The target was a YozE SAM-like domain-containing protein from Bacteroidota, with the sequence: MDSIVEVLNSIKQRPAMYIGRDSISCLKAFLDGWYFRNPTGVVDTDVMNKFQDWTEKKYSTKSSKSWSDILLYNSQDESKALELFFKDFDEFIDNHKLDG

The modelled site was mostly helical, taking in target Val5, Asn9 and Lys12, a patch from Trp54 to Ser60, and much of the stretch from Lys87 to Asp99, which ends in a loop.

The starting binder was an antibody Fv: VH: EVQLQQSGAELVKPGASVKLSCTSSGFSSSSPSVQWVKQRPEEGLEWIGRINPFLDTTKYDPKFQGKATITVDTSSNTAYLQLNSLTSEDTALYYCTRRSNYDDSFRLYWGQGTLVTVSA VL: DIQMTQSPASLSASVGETVTITCRASGNDGEYISWFQQKQGKSPQLLVYSASELADGVPSRFSGSGSGTQYSLKINSLQPEDFGTYYCQHTGYYPRTFGGGTKLEIK

The predicted pose of the binder on its target:
Amino acid sequence: MDSIVEVLNSIKQRPAMYIGRDSISCLKAFLDGWYFRNPTGVVDTDVMNKFQDWTEKKYSTKSSKSWSDILLYNSQDESKALELFFKDFDEFIDNHKLDG
Amino acid sequence: EVQLQQSGAELVKPGASVKLSCTSSGFSSSSPSVQWVKQRPEEGLEWIGRINPFLDTTKYDPKFQGKATITVDTSSNTAYLQLNSLTSEDTALYYCTRRSNYDDSFRLYWGQGTLVTVSA
Amino acid sequence: DIQMTQSPASLSASVGETVTITCRASGNDGEYISWFQQKQGKSPQLLVYSASELADGVPSRFSGSGSGTQYSLKINSLQPEDFGTYYCQHTGYYPRTFGGGTKLEIK
């Protein structure tokens, strides 16, 4: 499973299997660990950096908050922020080149 | 290579509903959303909405909320656009479109369009 | 929602000329703009994405530029096959609104 899109689709279907609980903070930690473990095998290594930029623009944030903190702030709940993440990532990925 | 094959032209009466289809050659678990676009005769393009077939999520332009319903049948690789309460304003060519798979070079694929004619 | 104002609505030009079509976004769209060409009776075709990235197979005489709210499509040395209608589209956030179109006609 080398694509961030494949990883995220799997997590959305079975969050408890991959991240333990319905929490955006757990997702963030999982993804950070996933990139660290196999950086040369990840075909879309810049995707989450592009998602960060997209999220900052969508929510008009001036802070240095991560995408997970931005969504948590706007949802006020870890589980609702996770739901919002999947909706936003779906919107983001449809419009962006993942590689090159 | 992705191909999008749309259903044939429709001649319908005002007040009726119509359901258009768009069959994709080859969906996968990483397949992107299918989008729908309207073009009235001698007019520009309007984005209607989209569906992600594997996340089962939709989004519509507010102008089409209530008019259009987008669905998908992943077992047949087919997306659908249903238009309700048809009026002469709904007479148009309707395209489906999608991008290449996320791990491929970015390309856009368009169906050939389906003409819907609303006539008394 | 972002609205796209495209100008001019129509344009007459001769083969060999250079033309520029513009789109103005109602708010900063983050350079998430695509340009399309549509020939009579055909589906639209992607020319440029992400404001300035040329789509595969598109001749280098096409170029996109811009940032913030102002974007342009430039066509150098027009060829006979370049006549048709051109659209910009905001593609970064839903709804993915189109500009009104520019009809490019042979003079």

Numbering is sequential along each chain, and binder residues carry VH or VL. All structures and binding effects here were computed, not measured in a laboratory. Each variant was built on and compared with the best design so far, called the template. The starting Fv had no reliable pose on the target.

VH Asn101Phe, in CDR-H3, gave what was likely a poorer binder than the template. Neither design could be placed reliably, so contacts offered no explanation.

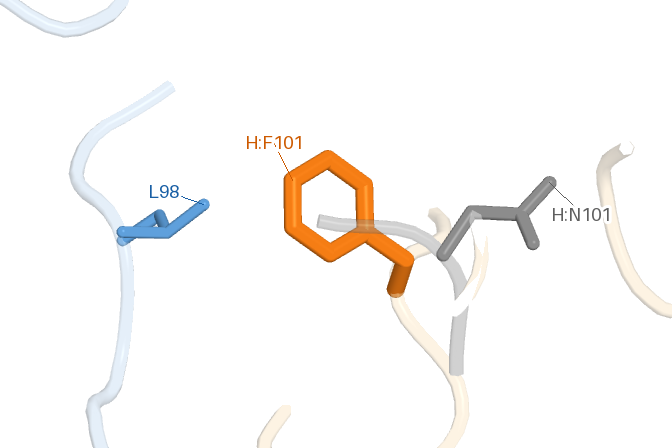
VH Asn101Phe is shown with target Leu98, the old side chain in gray, the new in orange and the target in blue. Here and below, any dashes link polar atoms that lie close in one sampled model; the text goes by what most predictions agree on, which may be fewer bonds.

The binding prediction for VL Tyr32Phe with VL Tyr94Phe was a gain, and this became the template. A pose emerged, with VL Phe32 in CDR-L1 against target Trp54, Lys57 and His96, and VL Phe94 in CDR-L3 against target Asp90 and Glu91. Shedding the hydroxyls may have made the rings easier to bury, though neither swap was tested alone.

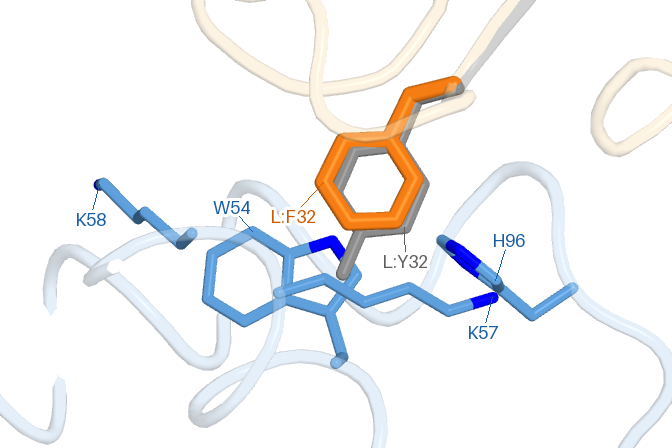
VL Tyr32Phe is shown with target Trp54, Lys57, Lys58 and His96, the old binder laid onto the new pose.

The variant combining VH Phe54Leu, Arg99Leu, Asp104Glu and Phe106Val was predicted to bind far worse than the template. Its pose became uncertain. VH Phe54 had rested on target Val5 and Glu6, VH Phe106 had covered target Asn95 to Lys97, and VH Arg99 had hydrogen-bonded to the backbone of target Ile93 and His96. Smaller aliphatic side chains probably could not replace those interactions.

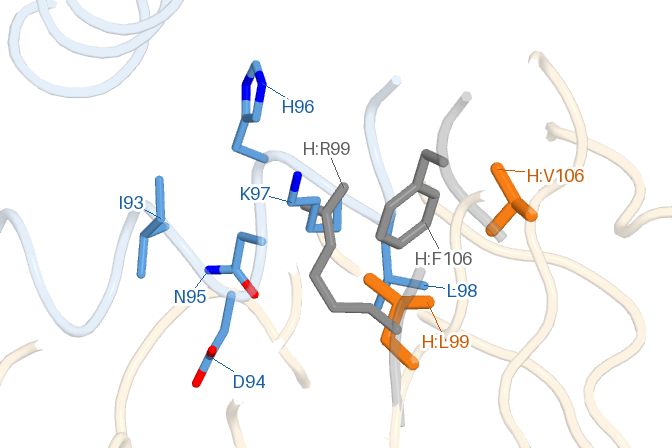
VH Arg99Leu and Phe106Val are shown with target Ile93 through Leu98.

In the VL Tyr93Glu variant, predicted recognition of the target was about the same, and the template was kept. Ring packing against target Trp54 and Lys58 gave way to a glancing contact with target Glu91, suggesting that this ring was dispensable in this template.

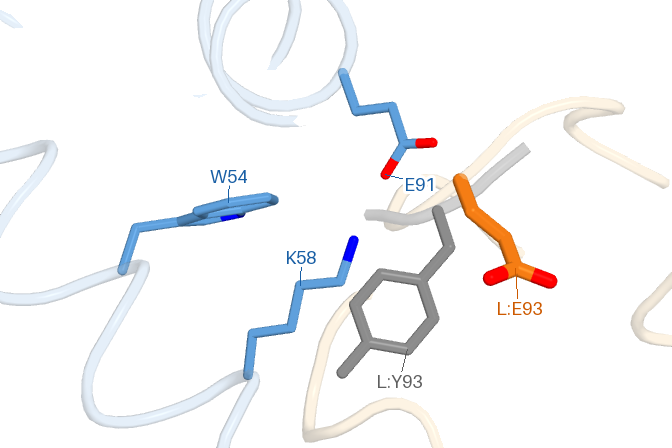
VL Tyr93Glu is shown with target Trp54, Lys58 and Glu91.

For VH Asp103Tyr with VL Thr91Gln, computed binding was far weaker than the template's. No clear pose remained. VH Asp103 had only brushed target Asp99, whereas VL Thr91 had sat against target Asn95 and hydrogen-bonded to it through its own backbone. The longer glutamine may have crowded that spot.

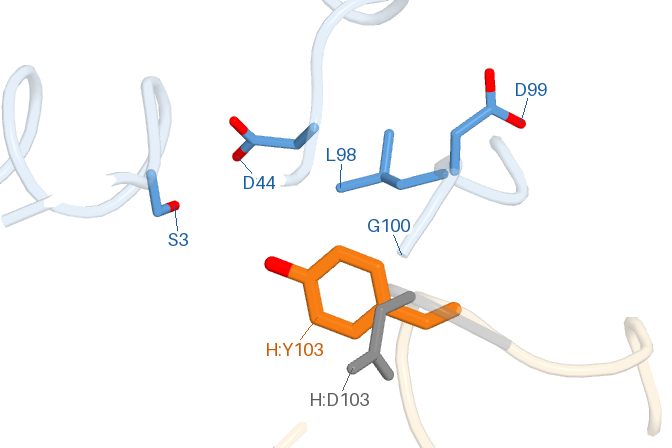
VH Asp103Tyr is shown with target Leu98, Asp99 and Gly100.

The binder was altered by VH Leu55Thr, and its predicted grip loosened greatly. This CDR-H2 leucine had lain against target Asp90, its backbone hydrogen-bonded to target Lys12. With threonine the pose was unresolved, perhaps because a shorter, polar, beta-branched side chain packed less well or reshaped the loop.

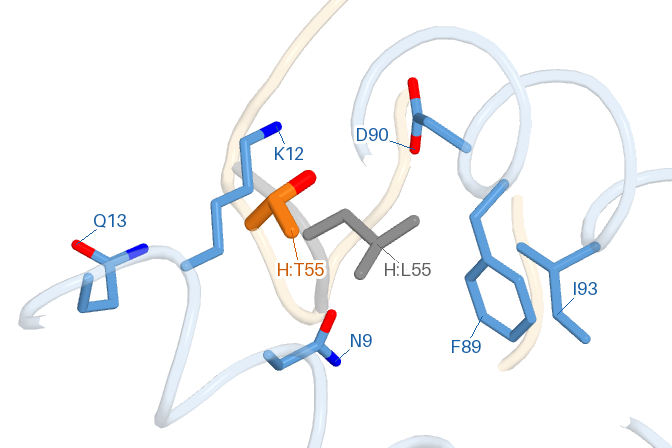
VH Leu55Thr is shown with target Lys12, Asp90 and Ile93.

VH Asp103Glu with VL Phe32Arg, Thr91Phe and Gly92Asn likely made a far poorer binder. It had no dependable placement. Arginine replaced the ring beside target Trp54 and Lys57, possibly repelling the lysine, while the CDR-L3 swaps added bulk near target Asn95 and Glu91.

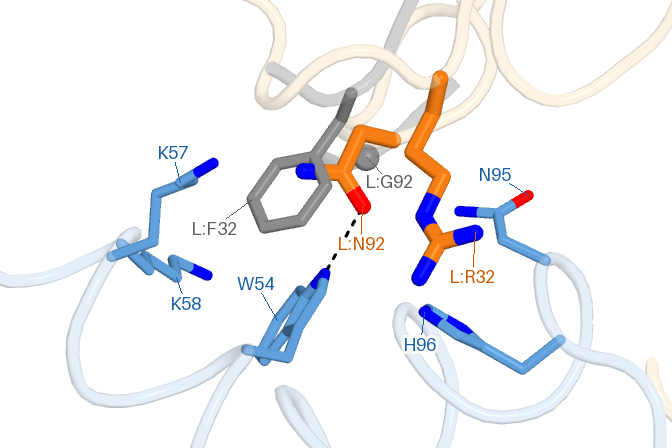
VL Phe32Arg and Gly92Asn are shown with target Trp54, Lys57, Lys58, Asn95 and His96.

The prediction for VH Ser33Phe, Leu55Ile and Asp104Ile with VL Phe32Leu was a large loss of binding. The pose was undefined. The swaps removed the VH Ser33 hydroxyl that had bonded to target Asp94 and reshaped side chains resting on target Asp90 and Trp54. Any of these could have mattered.

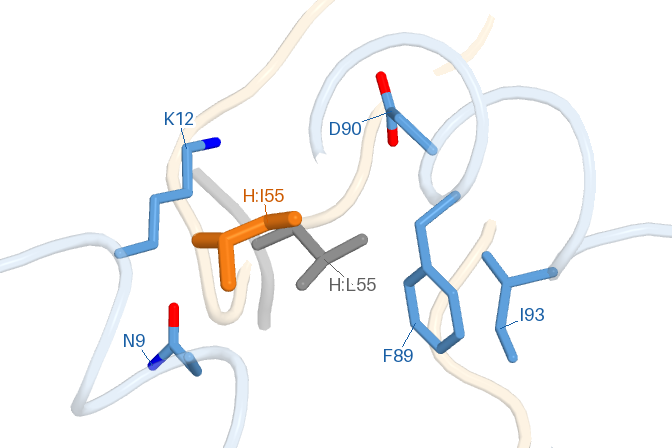
VH Leu55Ile is shown with target Lys12, Asp90 and Ile93, the variant laid onto the earlier pose.

VH Asn101Phe was tried again on the current template, and its predicted binding was better, so it was carried forward. The asparagine had made no lasting contact, but the ring lay across target Asn95, His96 and Lys97. The pose shifted. VH Arg99 traded its contacts with target Ile93 and Asp94 for a hydrogen bond to target Asn95, the VL Phe94 backbone bonded to target Glu91, and VH Phe54 left target Glu6. This swap had hurt the starting Fv, so the ring probably needed the pose that came with the VL swaps.

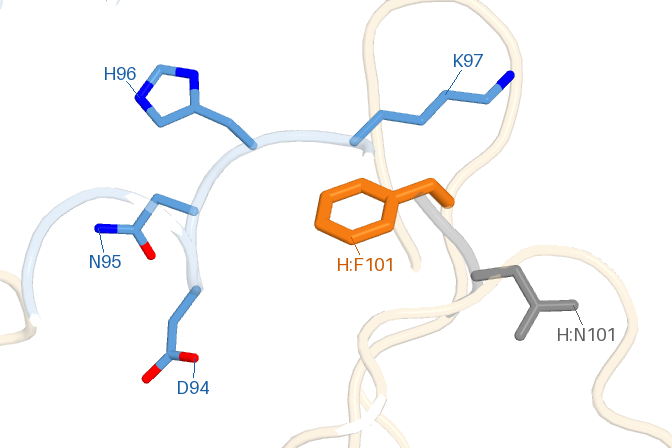
VH Asn101Phe is shown with target Asp94 through Lys97, the old binder laid onto the new pose.

With VH Lys59Arg and Phe101Gly plus VL Phe32Tyr and Tyr93Ile, predicted recognition was poorer. VH Arg59 gained a salt bridge to target Asp90, VL Tyr32 hydrogen-bonded to target Trp54 and His96, and VH Arg99 switched from target Asn95 to nearby target backbone. However, the VH Phe101 packing vanished, VL Ile93 did not reach target Trp54 or Lys58, and VL Phe94 lost contacts. The polar gains apparently could not offset these losses.

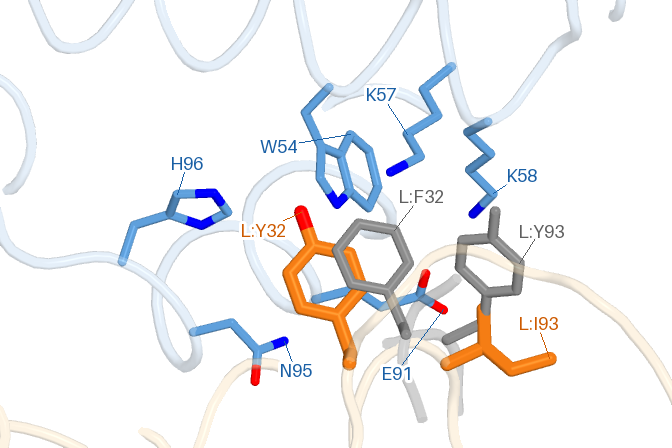
VL Phe32Tyr and Tyr93Ile are shown with target Trp54, Lys58, Glu91 and His96.

VL Tyr93Glu was assessed again, and its computed binding was weaker than the template's. Packing on target Trp54, Lys58 and Glu91 was replaced by a carboxylate close to that of Glu91, and VH Arg99 lost its bond to target Asn95. Repulsion in the shifted pose may explain why a previously neutral swap now carried a cost.

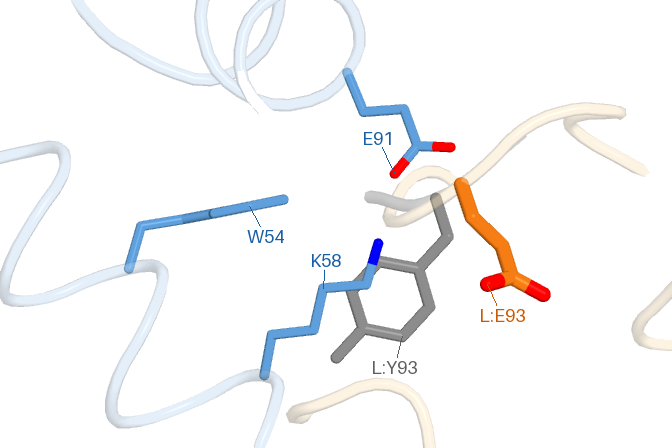
VL Tyr93Glu is shown with target Trp54, Lys58 and Glu91.

The binder received VH Ser31Asp and VL Asn28Val, Gly30Lys and Phe94Leu, and its modelled grip loosened sharply. It could no longer be placed. Of these residues, only VL Phe94 had been closely engaged, at target Asp90 and Glu91. The new charges may also have been repelled, VH Asp31 by target Asp94 and VL Lys30 by target Lys57.

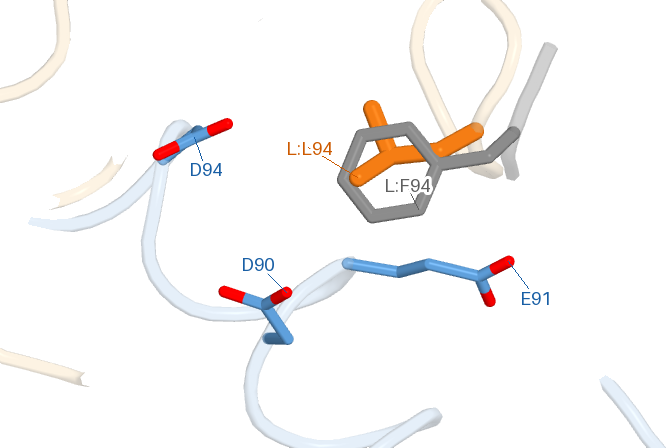
VL Phe94Leu is shown with target Asp90, Glu91 and Asp94, the variant laid onto the earlier pose.

VH Ser29His, Arg99Trp and Phe101Leu with VL Thr91Val likely made a much poorer binder. No settled pose emerged. VH Arg99, VH Phe101 and VL Thr91 had all converged on target Asn95, so changing them together plausibly dismantled that cluster.

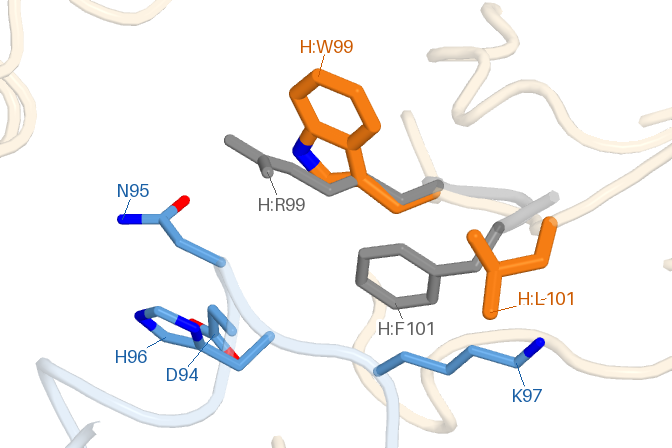
VH Arg99Trp and Phe101Leu are shown with target Asp94 through Lys97, the variant laid onto the earlier pose.

The binding prediction for VH Ser33Gly with VL Gly30Ala, Thr91Ile and Arg96Lys was a heavy loss. Placement was uncertain. Target Asp94 had accepted a hydrogen bond from VH Ser33 and formed a salt bridge with VL Arg96. Glycine lacks the hydroxyl, and lysine keeps the charge but changes the geometry, so that hold may have failed.

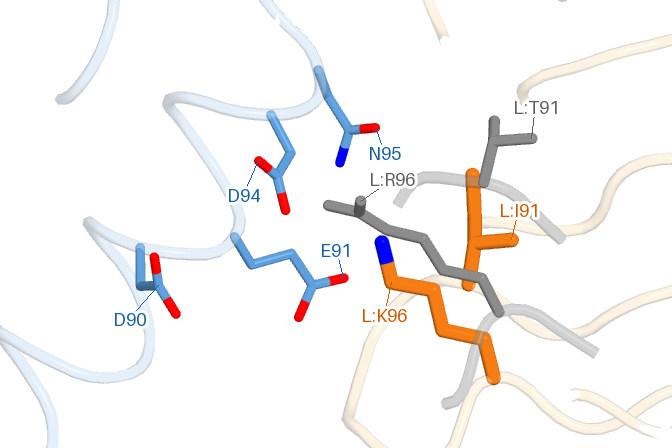
VL Arg96Lys and Thr91Ile are shown with target Asp90, Glu91, Asp94 and Asn95.

The variant pairing VH Thr57Asp with VL Gly30Glu was computed to bind far worse. It lacked a trustworthy pose. VH Thr57 had hydrogen-bonded to target Asp90, where another aspartate would probably be repelled. VL Gly30 had only grazed target Lys57.

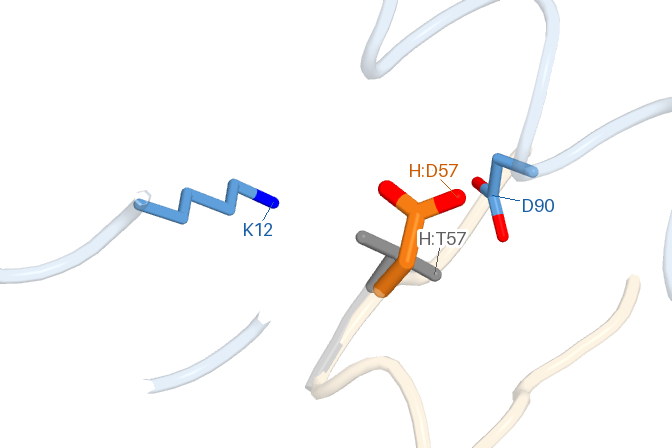
VH Thr57Asp is shown with target Lys12 and Asp90, the variant laid onto the earlier pose.

With VH Ser33Pro and Leu55Phe plus VL Glu31His and Arg96Gly, predicted recognition was far poorer. The pose was again unresolved. Target Asp94 lost its serine and arginine partners, a plausible cause, although the larger ring beside target Asp90 could also have interfered.

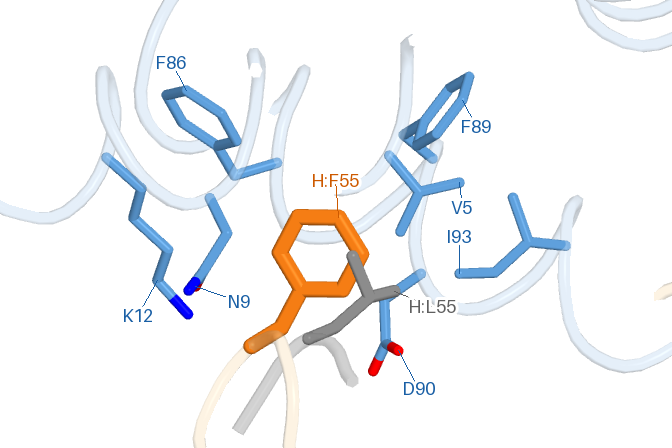
VH Leu55Phe is shown with target Asn9, Lys12, Phe89, Asp90 and Ile93.

For VH Arg50Tyr with VL Phe94Asn, expected binding was much weaker than the template's. No firm placement was found. VH Arg50 had formed salt bridges with target Asp90 and Asp94, and VL Phe94 had covered target Asp90 and Glu91. The effects of losing the charge and the ring could not be separated.

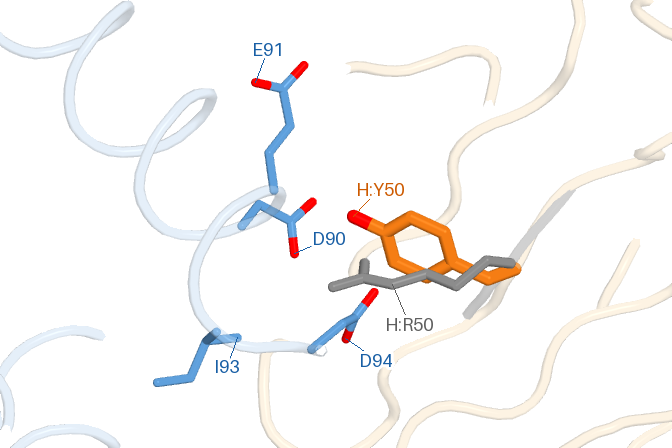
VH Arg50Tyr is shown with target Asp90, Glu91, Ile93 and Asp94, the variant laid onto the earlier pose.

The binder was altered by VH Ser105Gly and VL Gly92Ile, Tyr93Glu and Arg96Tyr. Its predicted grip tightened, and all four swaps were kept. VL Gly92 had only skimmed the target, but isoleucine took over the packing on target Trp54 and Lys58 from VL Tyr93. That may have made VL Glu93, now at the fringe, tolerable. VL Tyr96 replaced the salt bridge to target Asp94 with a hydrogen bond and still packed there. VH position 105 made no stable contact before or after. Elsewhere, VH Arg50 and Arg99 gained contacts with target Asp94, and VH Leu55 with target Ile93. No single swap could be credited.

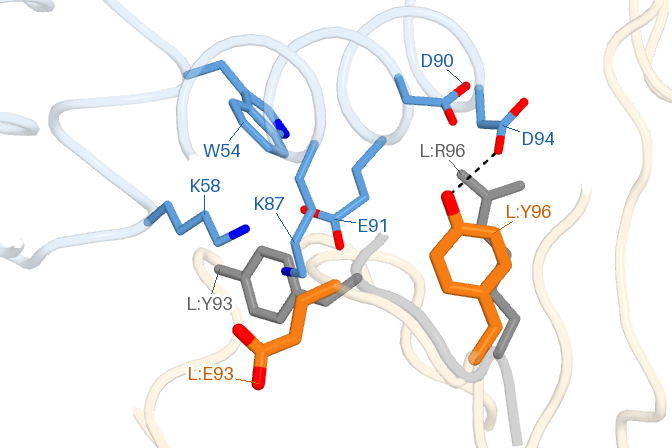
VL Arg96Tyr and Tyr93Glu are shown with target Trp54, Lys58, Lys87, Glu91 and Asp94.

This variant was the best overall, predicted to bind far better than the start, with moderate confidence in its interface. It carried VH Asn101Phe and Ser105Gly, and VL Tyr32Phe, Gly92Ile, Tyr93Glu, Tyr94Phe and Arg96Tyr.

Its sequence was: VH: EVQLQQSGAELVKPGASVKLSCTSSGFSSSSPSVQWVKQRPEEGLEWIGRINPFLDTTKYDPKFQGKATITVDTSSNTAYLQLNSLTSEDTALYYCTRRSFYDDGFRLYWGQGTLVTVSA VL: DIQMTQSPASLSASVGETVTITCRASGNDGEFISWFQQKQGKSPQLLVYSASELADGVPSRFSGSGSGTQYSLKINSLQPEDFGTYYCQHTIEFPYTFGGGTKLEIK

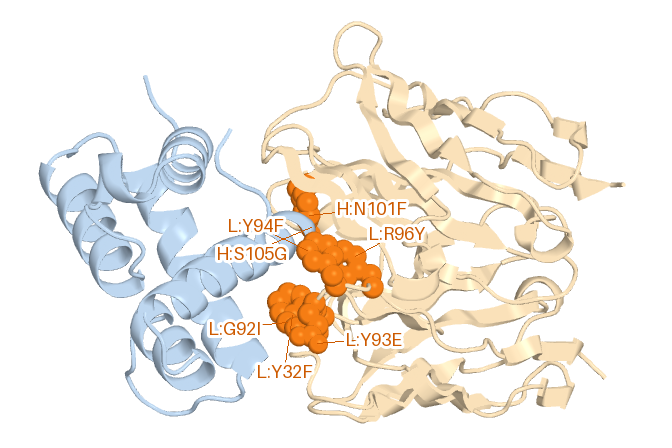
The final complex is shown with the target pale blue, the binder pale orange and the changed side chains as orange spheres.

The predictions favored a binder that met target Asp90 and Asp94 with positive charge at VH Arg50 and hydroxyls at VH Ser33, VH Thr57 and VL Tyr96. Around that center they favored nonpolar packing: VH Phe101 across target Asp94 to Lys97, VL Phe32 and Ile92 on target Trp54, VL Phe94 on target Asp90 and Glu91, and VH Leu55 on target Asp90 and Ile93. Polar links completed the interface, joining VH Arg99 to the target Asp94 backbone, VL Thr91 to target Asn95, VH Asp103 to target Lys97, VL Asn28 to target Ser60, and the VH Phe54 backbone to target Asn9.

The predictions disfavored threonine at VH 55 and, in the shifted pose, glutamate introduced alone at VL 93. With less certainty, because the swaps came in groups, they also argued against an acid facing target Asp90, replacing VL Thr91 or VH Arg99, stripping target Asp94 of its partners, and exchanging the interface phenylalanines for smaller side chains.